User: A tyrosine on one strand of this bacterial PilZ domain-containing protein meets side chains from both helices of a 65-residue minibinder. What surrounds it?

Target sequence: MPLTINKTIRPNAIWQEMYLRVREGQRLVMSAEGIWSPEMRPATITWCGANGIEGLLAGDDYLLPGANVGALICRVGSENPPMAAGVYFDLFSPYEGPLFMAMNENPDYQNQAGSIQAQIILFER

Starting binder: MSEEAKSLKKQIKEVRKELAKLYAEAGKIMNSKKGTGADIAEILRQISAAFKRLRQLMLQLVEAD

Advisor: That is target Tyr88, contacted by binder Ile12 and Arg16 on helix 1 and Leu54 and Met58 on helix 2. Helix 1 also reaches the target loops bearing Ile35 and Trp47, while helix 2 lies across the strands. All structures and outcomes here come from computation, not experiment. Each round alters the template, meaning the best binder so far.

User: What does Asn31→Ser do?

Advisor: The predicted effect is positive, and serine enters the template. On helix 1, the asparagine rests against target Thr46 and hydrogen-bonds to the backbone of target Trp47. Serine bonds to the backbone of target Ile45 instead, so a shorter polar side chain may fit this loop more comfortably.

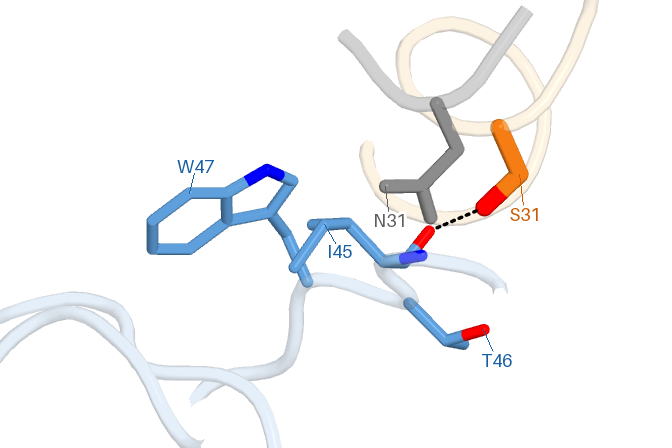
Asn31→Ser, with the old side chain gray, the new one orange, and target Ile45, Thr46 and Trp47 blue. Only one of the repeated predictions is pictured each time, with dashes for its possible hydrogen bonds; the description keeps to bonds found in a majority of the models.

User: And Leu19→Ile?

Advisor: Computed binding goes up, and isoleucine is kept. Either side chain on helix 1 only grazes target Val87. Elsewhere, binder Met58 gains contact with target Ile121 and binder Phe51 loses target Ser31, but these shifts do not clearly explain the gain.

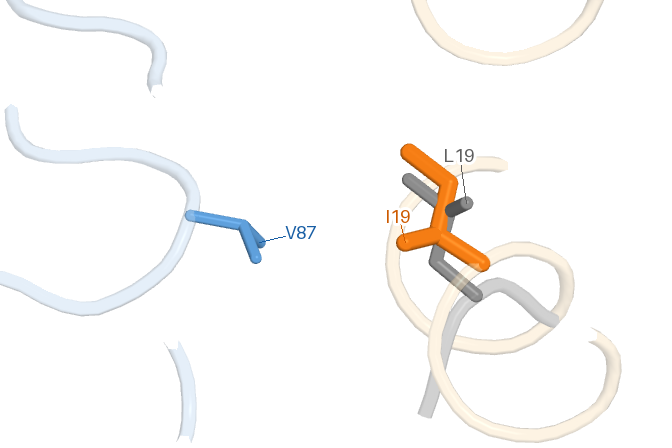
Leu19→Ile beside target Val87.

User: What about Arg16→Leu?

Advisor: It is predicted to be highly advantageous, and leucine joins the template. Both residues lie against target Tyr88, so the contacts alone give no reason. Removing a long, positively charged side chain from this spot may be what helps.

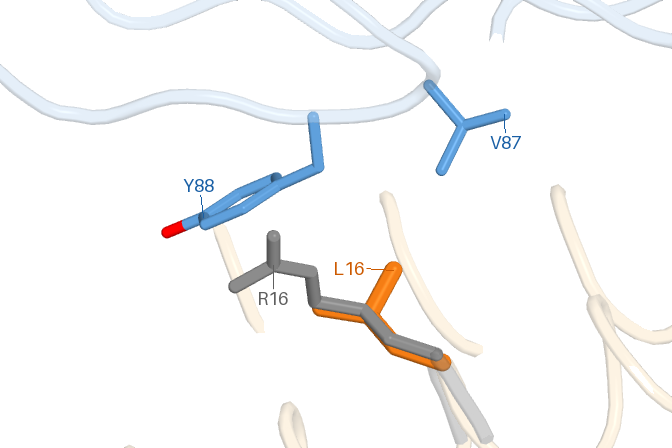
Arg16→Leu with target Val87 and Tyr88.

User: How does Ile19→Leu fare at this point?

Advisor: Computed binding holds about level, so Ile19 stays. In this template isoleucine has no steady partner, and leucine merely brushes target Val87, while hydrogen bonds are both gained and lost elsewhere. Isoleucine's earlier advantage may depend on the surrounding sequence.

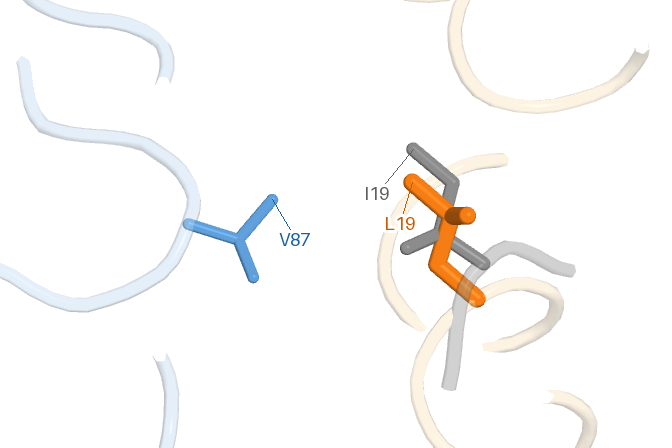
Ile19→Leu beside target Val87.

User: What happens with Tyr23→Val?

Advisor: The predicted effect is negative. From helix 1, tyrosine hydrogen-bonds to the backbone of target Gly34 and nestles against target Ile35, Cys48 and Gly49. Valine hardly reaches these loops and has no hydroxyl for the bond. Binder Ser48 also loses its hydrogen bond to target Glu33.

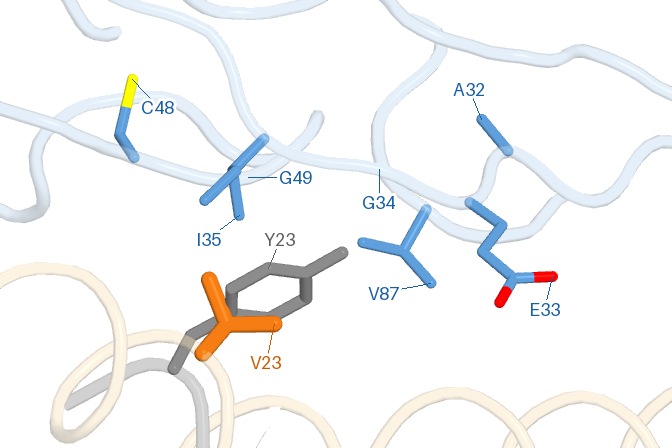
Tyr23→Val among target Gly34, Ile35, Cys48 and Gly49.

User: And Tyr23→Met?

Advisor: Computed binding goes down. Methionine only skims the same loops, and the bonds to target Gly34 and Glu33 disappear. A flexible hydrophobic chain seems a poor replacement for a flat ring with a polar tip.

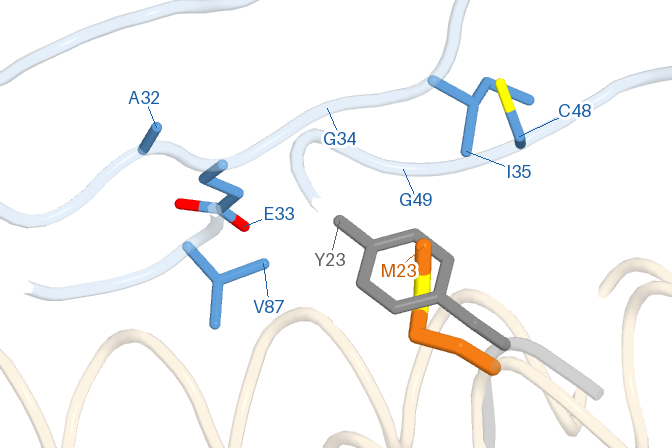
Tyr23→Met with target Gly34, Ile35, Cys48 and Gly49.

User: What of Tyr23→Gly?

Advisor: This is predicted to be severely damaging. Glycine keeps no stable target contact, and the bond from binder Ser48 is lost again. Glycine also tends to destabilize helices, which may add to the cost of removing the ring.

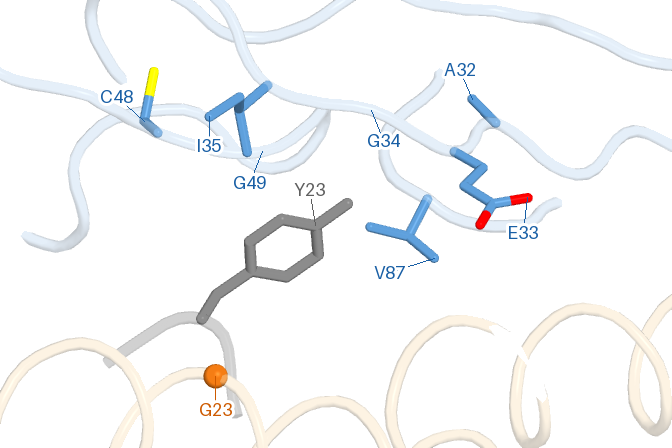
Tyr23→Gly near target Gly34, Ile35, Cys48 and Gly49.

User: On helix 2, what does Met58→Ala do?

Advisor: The substitution is predicted to be advantageous, and it is carried forward. Methionine presses on target Val29, Met30, Ser31 and Tyr88, whereas alanine lightly touches Val29 and Tyr88. Binder Val62 now reaches target Arg27, suggesting that less bulk lets the helix settle better on the strands.

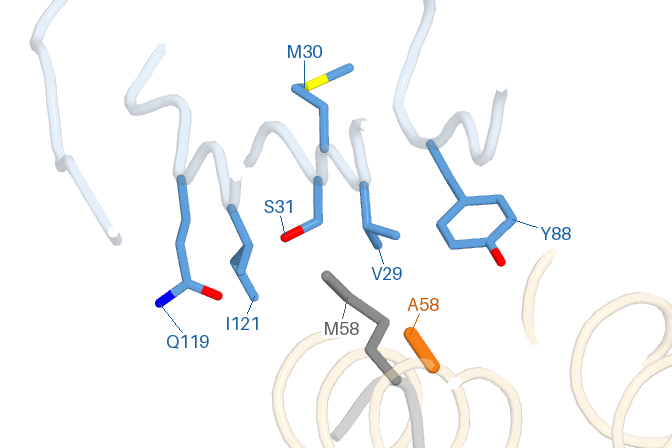
Met58→Ala facing target Val29, Met30, Ser31 and Tyr88.

User: And Val62→Ala?

Advisor: Computed binding drops, so valine remains. Near the end of helix 2, it touches target Arg27 and Phe123, and alanine retains only Phe123. New contacts elsewhere, including hydrogen bonds from binder Arg55 to the target backbone, apparently do not repay the lost nonpolar surface.

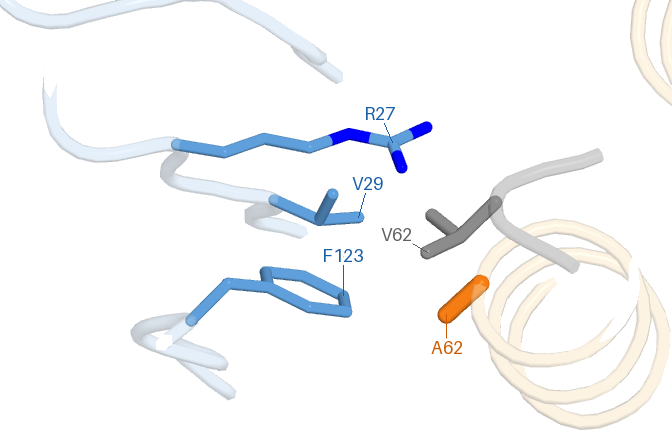
Val62→Ala with target Arg27, Val29 and Phe123.

User: How about Phe51→Lys?

Advisor: The predicted effect is strongly negative. The phenylalanine on helix 2 covers target Ala32, Glu33 and Val87. The lysine variant cannot be placed reliably, so its contacts are unknown, but a charge may be costly on this partly nonpolar patch despite the nearby glutamate.

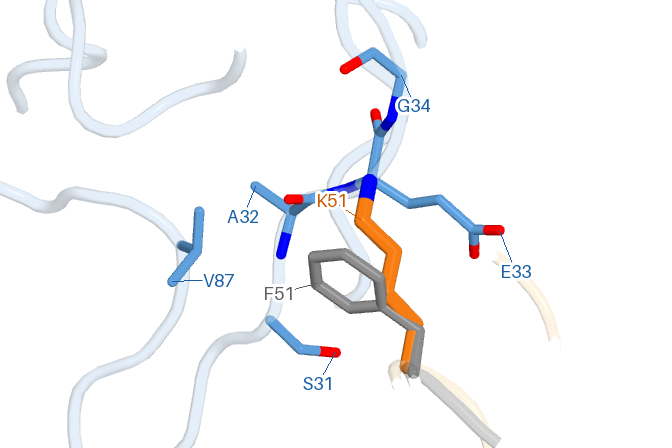
Phe51→Lys laid onto the template's pose, with target Ala32, Glu33 and Val87.

User: What does Leu16→Glu do?

Advisor: It is predicted to be tolerated, with no clear gain, so leucine stays. Glutamate also lies against target Tyr88, though binder Tyr23 loses touch with target Cys48. This position apparently does not require a hydrophobic residue.

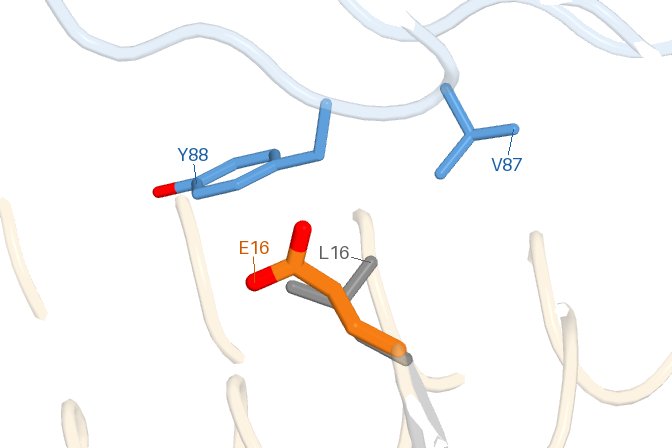
Leu16→Glu beside target Val87 and Tyr88.

User: And Phe51→Trp?

Advisor: Computed binding falls sharply, and no dependable bound arrangement emerges. Tryptophan is aromatic too, but its double ring may be too large for the space over target Ala32, Glu33 and Val87.

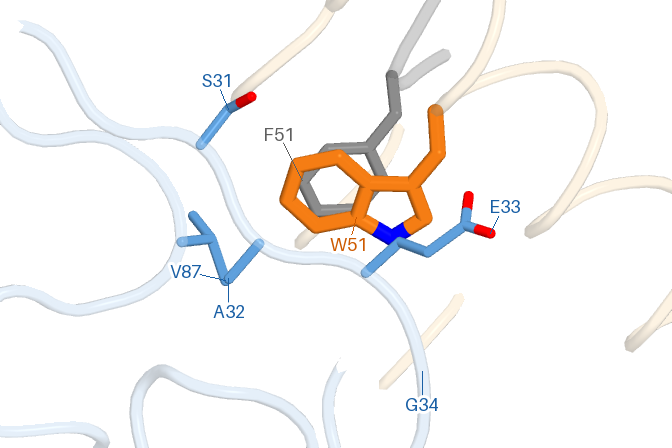
Phe51→Trp with target Ala32, Glu33 and Val87.

User: What comes of Ile12→Val?

Advisor: The predicted effect is neutral, and the template keeps Ile12. Both side chains reach target Tyr88 from helix 1, so isoleucine's extra carbon seems to matter little.

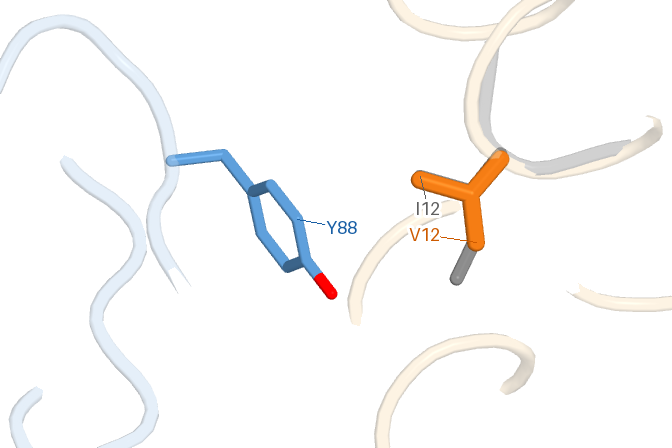
Ile12→Val next to target Tyr88.

User: What about Leu16→Arg?

Advisor: This reversal is predicted to be damaging, although contact with target Tyr88 persists. Since leucine and glutamate perform alike, the likely liability is arginine's positive charge or its length.

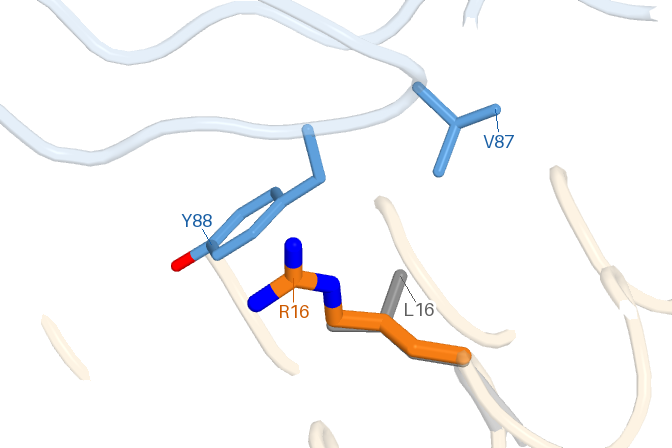
Leu16→Arg with target Val87 and Tyr88.

User: How does Val62→Asn fare?

Advisor: Computed binding goes down steeply. Asparagine keeps target Phe123 but loses target Arg27, and binder Tyr23 slips from target Cys48. The penalty exceeds alanine's, perhaps because a polar amide sheds water here without finding a good partner.

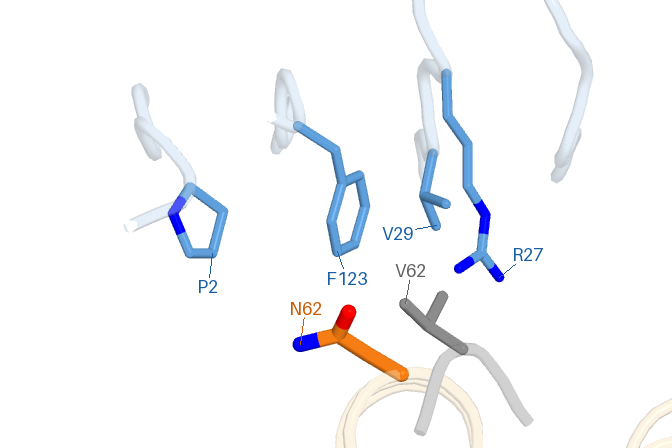
Val62→Asn near target Arg27, Val29 and Phe123.

User: And Tyr23→Arg?

Advisor: The predicted effect is large and negative, and the binder's placement becomes uncertain. Arginine can donate hydrogen bonds, but it probably cannot reproduce the ring's fit against target Ile35, Cys48 and Gly49.

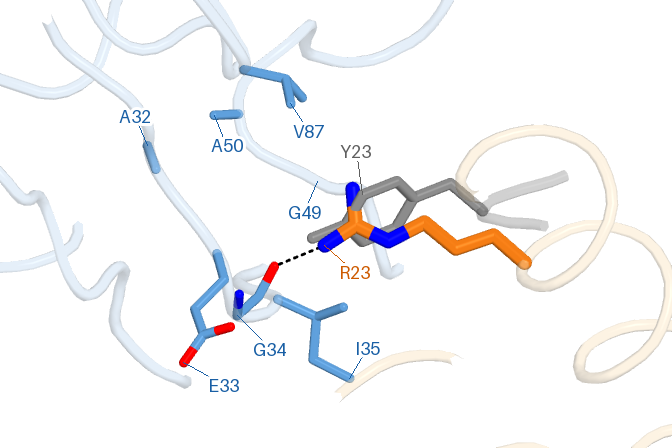
Tyr23→Arg with target Gly34, Ile35 and Gly49.

User: What does Phe51→Arg do?

Advisor: It is predicted to be very damaging, leaving no trustworthy model of the complex. As with lysine, a long cationic chain seems ill suited to the surface around target Ala32 and Val87.

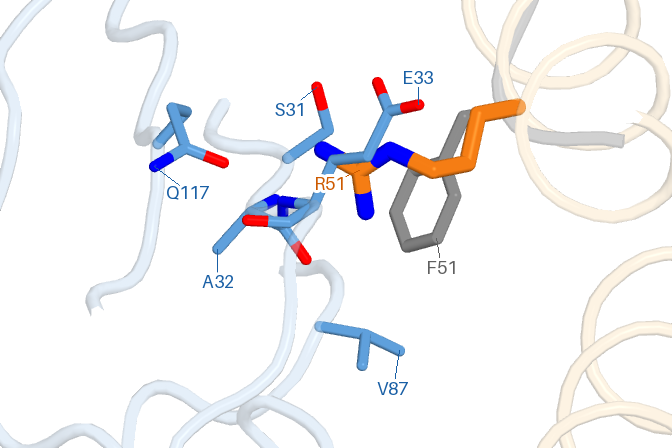
Phe51→Arg laid onto the template's pose, near target Ala32, Glu33 and Val87.

User: How about Val62→Asp?

Advisor: Computed binding goes far down. Aspartate still touches target Phe123 and forms a salt bridge with target Arg27, but binder Asp65 loses its own bridge to that arginine. One ion pair thus replaces another, probably at the price of putting charge against a nonpolar ring.

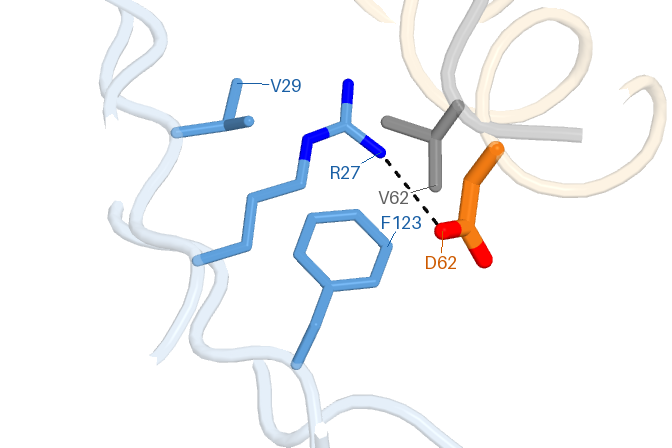
Val62→Asp beside target Arg27, Val29 and Phe123.

User: And Phe51→Val?

Advisor: Valine is predicted to be tolerated, about level with phenylalanine, which stays. Of the ring's target partners it keeps only Glu33, while binder Ile19, Arg55 and Asp65 pick up packing against target Val87, Gln119 and Arg27, respectively. These may compensate for the smaller side chain.

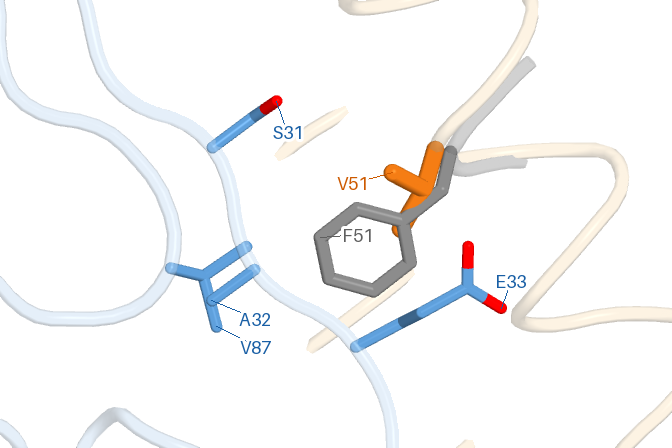
Phe51→Val with target Ala32, Glu33 and Val87.

User: Which design is best overall?

Advisor: The template carrying Arg16→Leu + Leu19→Ile + Asn31→Ser + Met58→Ala. Its predicted binding is far better than the starting binder's, and its interface is modelled with confidence.

Final binder: MSEEAKSLKKQIKEVLKEIAKLYAEAGKIMSSKKGTGADIAEILRQISAAFKRLRQLALQLVEAD

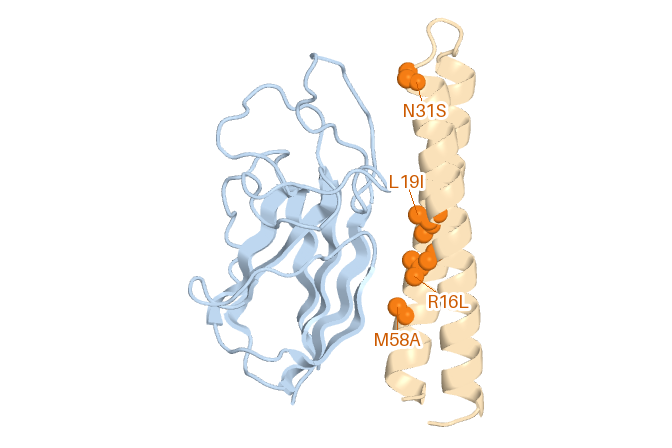
The whole final complex, with the target pale blue, the binder pale orange and the side chains that differ from the start as orange spheres.

User: What does this target want from a binder?

Advisor: The predictions favor tyrosine at binder position 23, fitting the target loops and bonding to their backbone, over valine, methionine, glycine or arginine. At binder position 51 they favor a hydrophobic residue of moderate size, phenylalanine or valine, and strongly disfavor tryptophan, lysine and arginine. At position 62 they prefer valine against target Arg27 and Phe123, with binder Asp65 supplying the salt bridge. Alanine there is costly, and asparagine or aspartate much more so.

Around target Tyr88, the models accept isoleucine or valine at binder position 12 and leucine or glutamate at 16, where arginine is best avoided. Binder Leu54 also meets that tyrosine, and binder Met30 covers target Ile35 and Trp47, though no round tests either. Isoleucine's edge at binder position 19 is uncertain. At binder positions 31 and 58, the predictions favor the smaller side chains, serine and alanine, even though the larger ones touch more of the target.